# Learning Binder Design Step by Step: A Minibinder for a DUF1877 Domain Protein

The target is a DUF1877 domain-containing protein from Acinetobacter, and the binder is a 90-residue minibinder.

Target sequence: MSMIGNLLSISTQQLEDFIQSPNLLEAYVYGDQKDQQSQTLDLDKTWHSIHFILNGDAYGGQGPLAMVFFGGKEIGEDLGIGPARYLTAEQVKQVANAVEQVSDHQFSKQYDIEALDQADIYPNMWDEDSEEGLQYILPYFKDLKQFYQEAALRNQAVLIYIH

Starting binder, the first template: RRRFDGDLSREEFFRLLRRFLDDAEFAEYEERLRRKGPAMANPANAALILLRVEGQGREPTEAERAYIREILFGPRRVTSRDVRAFLASQ

Predicted starting complex, target first:
């Protein structure tokens, strides 16, 4: 089953509004009209591999790097594959600082196709060319770093969801 | 690119899964997927079996039905390496 990871930046006021009225979240996430400074990053199928490469664990880890995709608190109802999670603007700044310290070169060095296969990382097709896998993942990690930097600079919260 | 290689839509995944589970089992799994996400529900490894059987144009065997229940409901996580070994043994 295809599982597409997404990050969506929102204002802290919008986060408070969704905490008060979680039933409005789905319509906003899948709706056409978003605030001018809100951005959605489509991570495709790379969300699980990015987490594992940063943390060395399939779902766990310590500190802000563990919050990149699996941090925060659940909010609202199922958006596809479970409910969304949210990071506060303060948590977003912590994540942004942490991912910025991981250079593209360091991330590439941490890529290990055998480790990904052994850890059963989605999309569970790690029997392919090691170079092809990294070429797929690395651009999404670069975009993820840029996304968190921009959200942090704008003092935004982030919604994390799979659909 | 790879985002469409052999992957099932949610609707197609559930359609194929119903050939392996009874109504009560299916309802239990659907709830796990909705509330607990991929870590607890393990849809990716189940899909490997579903795609094999669908690709061969046949009904699932009892061994395959039992293995799907182990993937979805078993006490230990079944990995893609485990599934590959199972498929090779069939």

Every structure and binding effect described here was computed, not measured, so experiments might show something different.

## Step 1: R77P

This step replaced Arg77, in a binder loop, with proline. R77P, within the binding region of the binder, was predicted to disfavor binding to the target, by a plain margin. In the template, Arg77 formed a salt bridge with the target's Asp120. The variant could not be placed on the target reliably, so its own contacts are unknown. Proline carries no charge and cannot form that salt bridge, which probably accounts for at least part of the loss. The starting design remained the template.

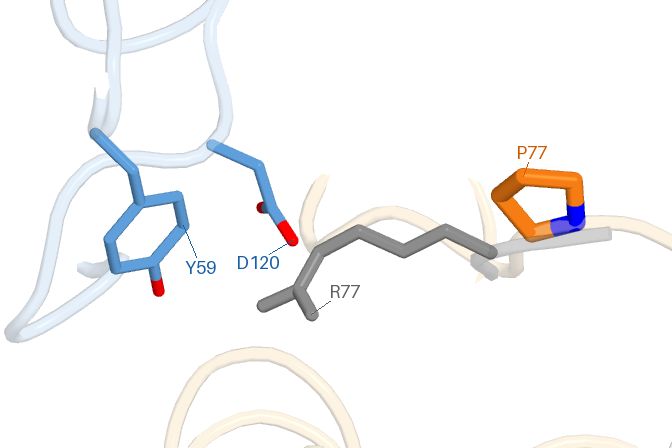
Close-up of R77P, with the old side chain in gray, the new one in orange, and the target's Tyr59 and Asp120 in blue. In every panel, a dashed line is a polar contact in that particular model; the text counts only contacts that most of the models share.

## Step 2: D5Y + S80D

Two changes were made together: Asp5, in a loop near the start of the binder, became tyrosine, and Ser80, in helix 5, became aspartate. On this prediction, D5Y + S80D would make binding no different, or very nearly so. Asp5 had no lasting contact with the target, while Tyr5 lightly touched the target's Glu128 and Glu132. Ser80 had hydrogen-bonded to Asp120 through both its backbone and its side chain, and had rested against Asn124. Asp80 instead hydrogen-bonded to Ser2, touched Ile4, and made a backbone hydrogen bond to Asp44. The whole binder had settled differently, so the old and new contacts cannot be matched one to one. Perhaps the new set roughly made up for the old. Neither change was carried forward.

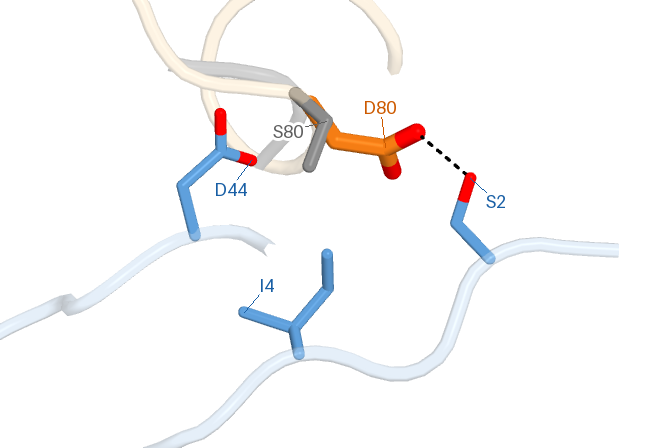
Close-up of S80D, with the old binder laid onto the new pose and the target's Ser2, Ile4 and Asp44 shown.

## Step 3: L48D

Here Leu48, in helix 3, became aspartate. Should the binder carry L48D, its predicted affinity for the target would rise, and by a large margin. Neither Leu48 nor Asp48 held a lasting contact with the target in this comparison. The differences appeared elsewhere: the binder's Arg1 now lay against the target's Pro139 and Tyr140 and formed a salt bridge with Asp143, while Ala44 lost its contact with Tyr122. The change swapped a greasy side chain for a charged one, but the contacts do not show how that would produce so large a gain. L48D was carried forward, and the starting design with Asp48 became the template.

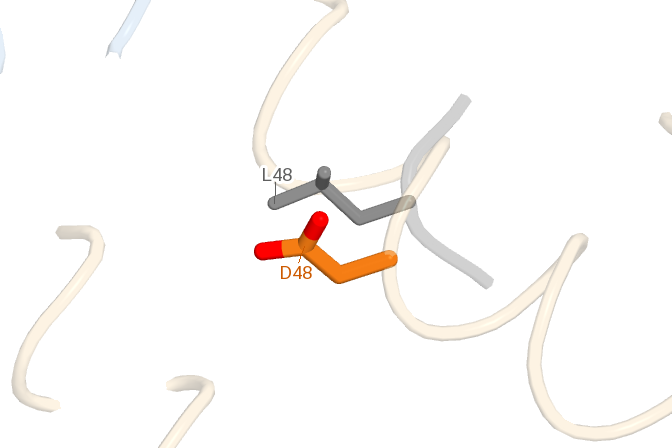
Close-up of L48D, where no target residue is close enough to be drawn.

## Step 4: A44L

This step enlarged Ala44, in helix 3, to leucine. A44L, within the binding region of the binder, was predicted to disfavor binding to the target strongly. In the template, the small Ala44 rested against the target's Asn124. No dependable placement was found for the variant, so what Leu44 would touch is unknown. A likely reason for the drop is size: leucine is bulkier than alanine and may not fit in the same space. Ala44 stayed in the template.

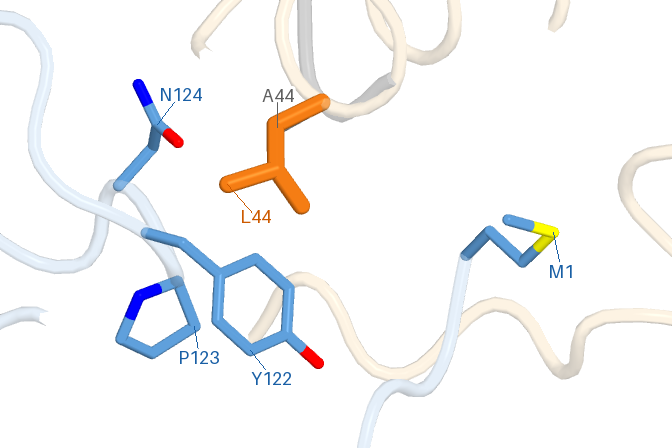
Close-up of A44L, laid onto the earlier design's pose, with the target's Met1, Tyr122, Pro123 and Asn124 shown.

## Step 5: N42R + A44L

Asn42, in the loop before helix 3, became arginine, and Ala44 again became leucine. On this prediction, N42R + A44L would make binding much weaker. The side chain of Asn42 had hydrogen-bonded to the backbone of the target's Asp120 and also to Asn124, while Ala44 had touched Asn124. The pair could not be placed reliably on the target. Since A44L alone had a similarly poor prediction, it may explain much of this result, and the share due to N42R cannot be separated. The template was unchanged.

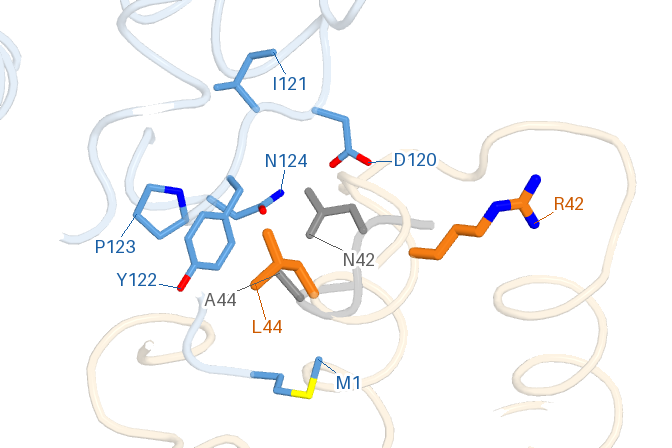
Close-up of N42R + A44L, laid onto the earlier design's pose, with the target's Met1, Asp120, Ile121, Tyr122, Pro123 and Asn124 shown.

## Step 6: E30Q

Glu30, in helix 2, became glutamine, which is similar in size but uncharged. Should the binder carry E30Q, its predicted affinity for the target would hold about steady. Neither side chain had a lasting contact with the target, which fits a small effect. Other parts of the interface did differ: Arg10 gained a contact with the target's Gly80, while Pro38 lost a backbone hydrogen bond to Tyr59 and Asn42 lost its hydrogen bonds to Asp120 and Asn124. Those shifts came with no clear predicted cost. Glu30 was kept.

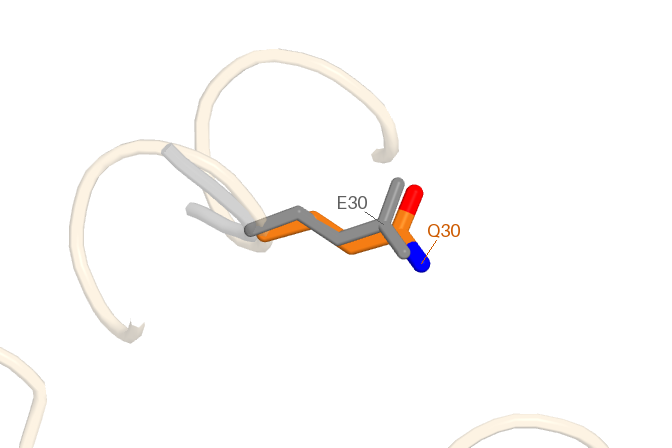
Close-up of E30Q, where no target residue is close enough to be drawn.

## Step 7: P38I + N42R

Two residues in the loop between helices 2 and 3 changed: Pro38 became isoleucine and Asn42 became arginine. P38I + N42R, within the binding region of the binder, was predicted to disfavor binding to the target by a large margin. Pro38 had sat against the target's Met3, Trp47, Ile81 and Ile162 and made a backbone hydrogen bond to Tyr59. Asn42 had hydrogen-bonded to Asp120 and Asn124. The variant had no trustworthy pose. One possible factor is that a long, charged arginine is a poor substitute for the compact asparagine, but neither change can be blamed on its own. Neither was carried forward.

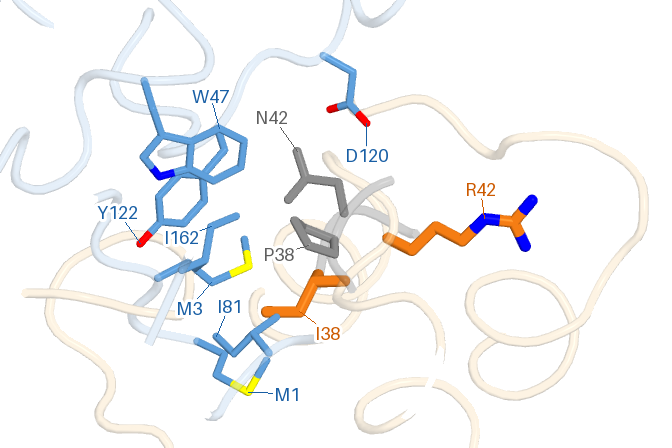
Close-up of P38I + N42R, laid onto the earlier design's pose, with the target's Met1, Met3, Trp47, Ile81, Asp120, Tyr122 and Ile162 shown.

## Step 8: A44L + I49Y

Both changes were in helix 3: Ala44 became leucine and Ile49 became tyrosine. On this prediction, A44L + I49Y would make binding far weaker. Ala44 had touched the target's Asn124, whereas Ile49 had no lasting contact with the target. Again the variant could not be placed with any assurance. This was the third poor prediction for a design carrying Leu44, which again suggests that extra bulk is unwelcome there. The step says little about Tyr49 itself. The template stayed as it was.

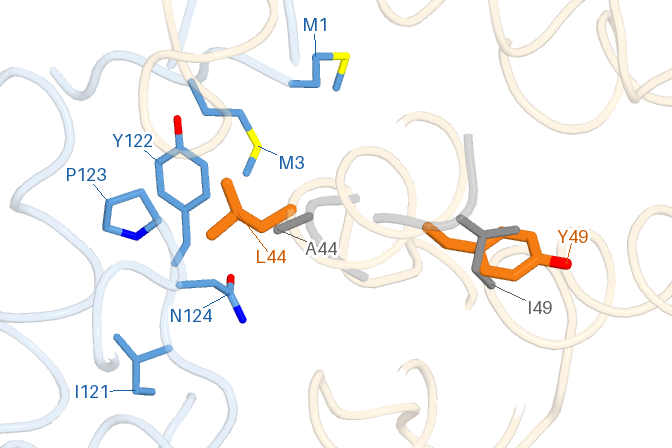
Close-up of A44L + I49Y, laid onto the earlier design's pose, with the target's Met1, Met3, Ile121, Tyr122, Pro123 and Asn124 shown.

## Step 9: K36Q + I49Y

Lys36, near the end of helix 2, became glutamine, and Ile49, in helix 3, became tyrosine. Should the binder carry K36Q + I49Y, its predicted affinity for the target would rise by a plain margin. None of the four side chains, old or new, held a lasting contact with the target. Elsewhere, Pro43 gained a backbone-to-backbone hydrogen bond with the target's Met1, Ala44 touched Tyr122, and Ala47 touched Met1. Pro38 lost its contacts with Trp47 and Ile162 and its hydrogen bond to Tyr59. The contacts do not say which change mattered. Both were carried forward, so the template now held Gln36, Asp48 and Tyr49.

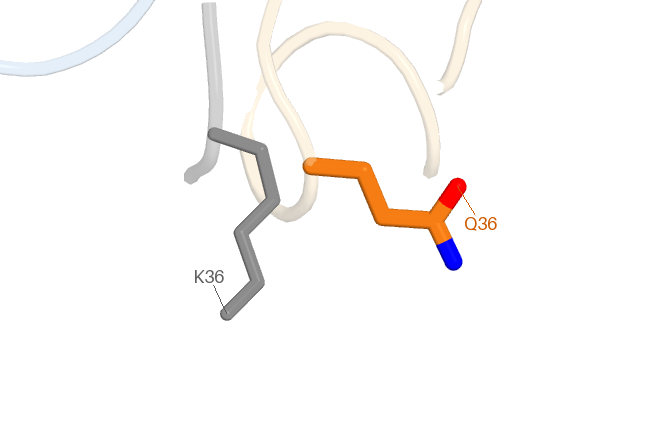
Close-up of K36Q, where no target residue is close enough to be drawn.

## Step 10: F13N

Phe13, in helix 1, became asparagine. F13N, within the binding region of the binder, was predicted to disfavor binding to the target strongly. Both the old and the new side chain touched the target's Met1, but the pose shifted. Arg3 gained a salt bridge with Glu132, and Pro38 regained Trp47 and Ile162. In exchange, Arg1 lost Pro139 and its salt bridge with Asp143, and Arg2 lost a hydrogen bond to the backbone of Glu132. Asparagine is smaller and more polar than phenylalanine, so it is probably a poorer partner for the greasy methionine. Phe13 was kept.

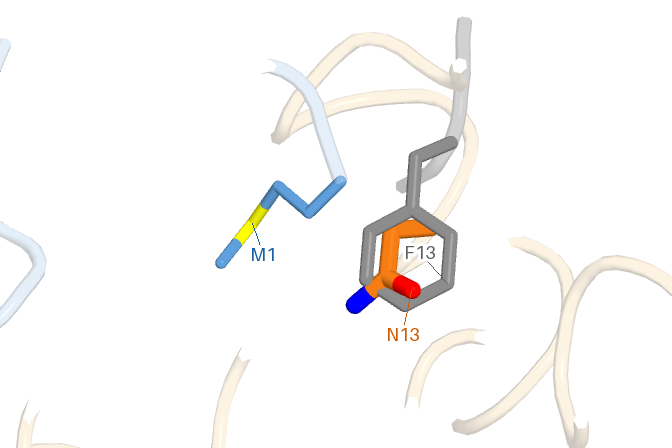
Close-up of F13N, with the target's Met1 shown.

## Step 11: E70R + R77P

Glu70, in helix 4, became arginine, and Arg77 became proline, as in the first step. On this prediction, E70R + R77P would make binding much weaker. Position 70 had no lasting contact with the target before or after. Arg77 had held its salt bridge with the target's Asp120, and Pro77 held nothing in its place. Loss of that charge pairing is a likely contributor and agrees with the earlier result for R77P alone, though E70R may have added to the harm. Both original residues stayed.

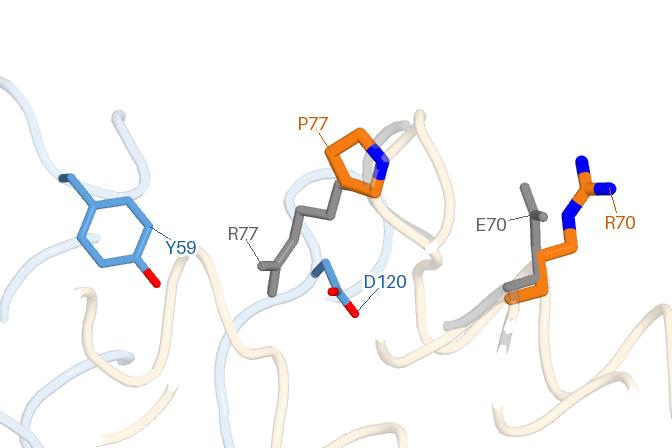
Close-up of E70R + R77P, with the target's Tyr59 and Asp120 shown.

## Step 12: R2Q + R3M

Two neighboring arginines in the loop at the start of the binder changed, Arg2 to glutamine and Arg3 to methionine. Should the binder carry R2Q + R3M, its predicted affinity for the target would fall sharply. Arg2 had formed a salt bridge with the target's Glu132 and lain against Tyr136, and Arg3 had formed salt bridges with Asp42 and Asp44. Gln2 held no lasting contact, while Met3 touched Met125, Glu132 and Tyr136. Arg1 also lost its contacts with Pro139, Tyr140 and Asp143. Removing two positive charges beside acidic residues probably hurt, but the two changes were not separated. The template kept both arginines.

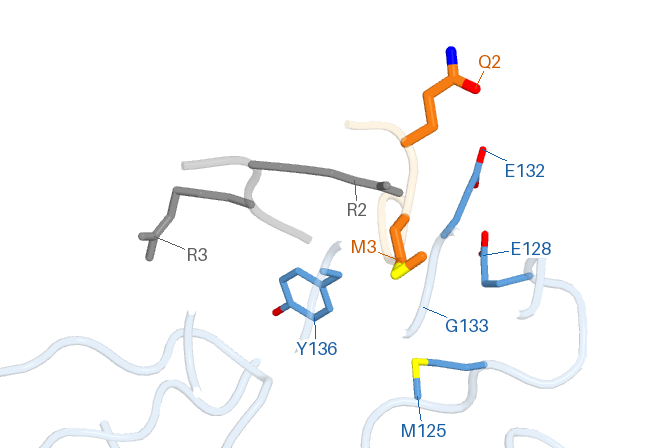
Close-up of R2Q + R3M, with the old binder laid onto the new pose and the target's Met125, Glu128, Glu132, Gly133 and Tyr136 shown.

## Step 13: F14L + R34M

Phe14, in helix 1, became leucine, and Arg34, in helix 2, became methionine. F14L + R34M, within the binding region of the binder, was predicted to disfavor binding to the target by a large margin. Phe14 had only grazed the target's Met1, and Arg34 had rested against Asp78; neither replacement held a lasting contact. Arg1 also lost Pro139 and Asp143. Methionine cannot offer the positive charge that arginine had placed near Asp78, which may be part of the reason, but the pair leaves the cause open. Neither change was kept.

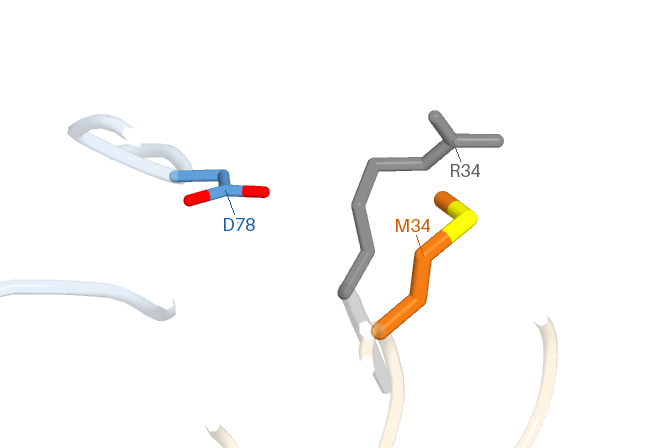
Close-up of R34M, with the target's Asp78 shown.

## Step 14: F4Y

Phe4, in the loop at the start of the binder, became tyrosine. On this prediction, F4Y would make binding far weaker. Yet both side chains touched the target's Lys45, Pro123, Met125 and Tyr136, and both residues made backbone hydrogen bonds to Asp44 and Lys45. Arg1 and Asp7 even gained contacts, with Pro139 and Met1. The contact pattern therefore does not explain the drop. Tyrosine's added polar hydroxyl may be unwelcome in this spot, but that is only a guess. Phe4 stayed.

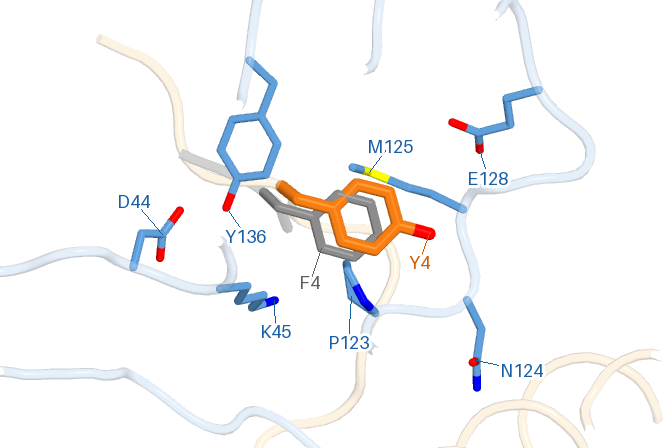
Close-up of F4Y, with the target's Asp44, Lys45, Pro123, Asn124, Met125, Glu128 and Tyr136 shown.

## Step 15: A44Q

Ala44, in helix 3, became glutamine, a longer and polar side chain. Should the binder carry A44Q, its predicted affinity for the target would fall by a plain margin. Ala44 had touched the target's Tyr122; Gln44 touched both Tyr122 and Asn124 and hydrogen-bonded to Asn124. Arg2 also gained a salt bridge with Glu128, but lost its backbone hydrogen bond to Tyr140, and Arg1 lost Pro139 and Asp143. The larger side chain may have cost more than its new contacts returned. Ala44 was kept.

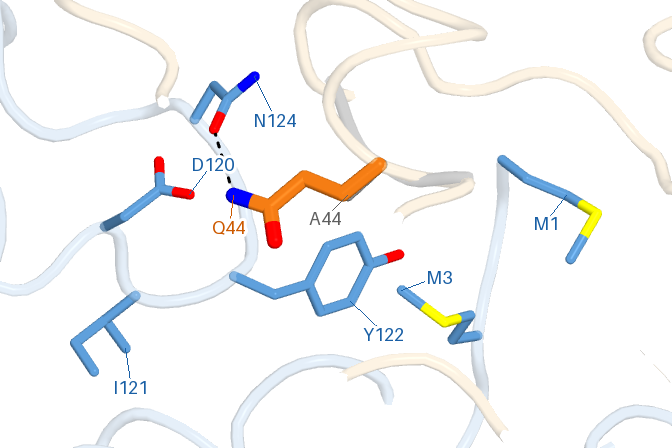
Close-up of A44Q, with the target's Met1, Met3, Asp120, Ile121, Tyr122 and Asn124 shown.

## Step 16: D5Y

Asp5 became tyrosine, this time without a partner change. D5Y, within the binding region of the binder, was predicted to disfavor binding to the target strongly. In the template, Asp5 made slight contact with the target's Lys45. The variant had no reliable pose. Losing a negative charge near a lysine may have played a part, though the contact was faint. The earlier pairing with S80D had a near-neutral prediction, but on a different template and in a different pose. Asp5 was kept.

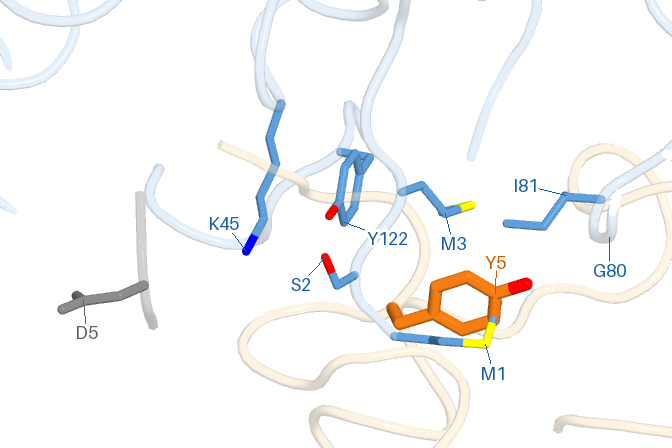
Close-up of D5Y, laid onto the earlier design's pose, with the target's Met1, Ser2, Met3, Lys45, Gly80, Ile81 and Tyr122 shown.

## The final design

The best design overall was the template from step 9, which carried K36Q, L48D and I49Y. Its binding was predicted to be far stronger than that of the starting design.

Final binder: RRRFDGDLSREEFFRLLRRFLDDAEFAEYEERLRRQGPAMANPANAADYLLRVEGQGREPTEAERAYIREILFGPRRVTSRDVRAFLASQ

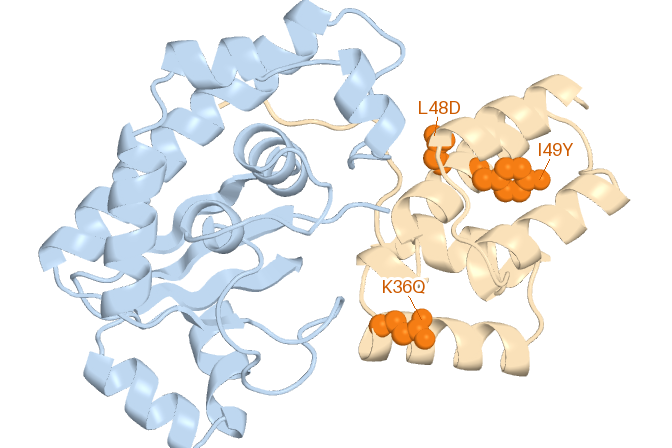
The whole final complex, with the target in pale blue, the binder in pale orange, and the side chains that differ from the start as orange spheres.

## What this target wants from a binder

The predictions favor positive charge facing the target's acidic residues. Arg77 opposite Asp120 has the clearest support, since replacing it with proline was unfavorable both alone and in a pair. Arg2 and Arg3, near Glu132, Asp42 and Asp44, look valuable together, but were never tested apart. Arg81 and Arg84 pair with Glu114 and Asp117 in the final model, though neither was varied.

Phenylalanine is favored at positions 4 and 13, where tyrosine and asparagine, respectively, did poorly. Position 44 calls for a small residue: leucine and glutamine were both unfavorable there, even though glutamine gained contacts. Asp5 is best left alone on the final template.

Asp48 brought a large predicted gain, and Gln36 with Tyr49 a further one, for reasons the contacts leave unclear. Changes at Pro38, Asn42, Phe14 and Arg34 came only in unfavorable combinations, so caution there is sensible but not proven. Above all, the predictions advise against adding bulk at position 44 or giving up the arginine at 77.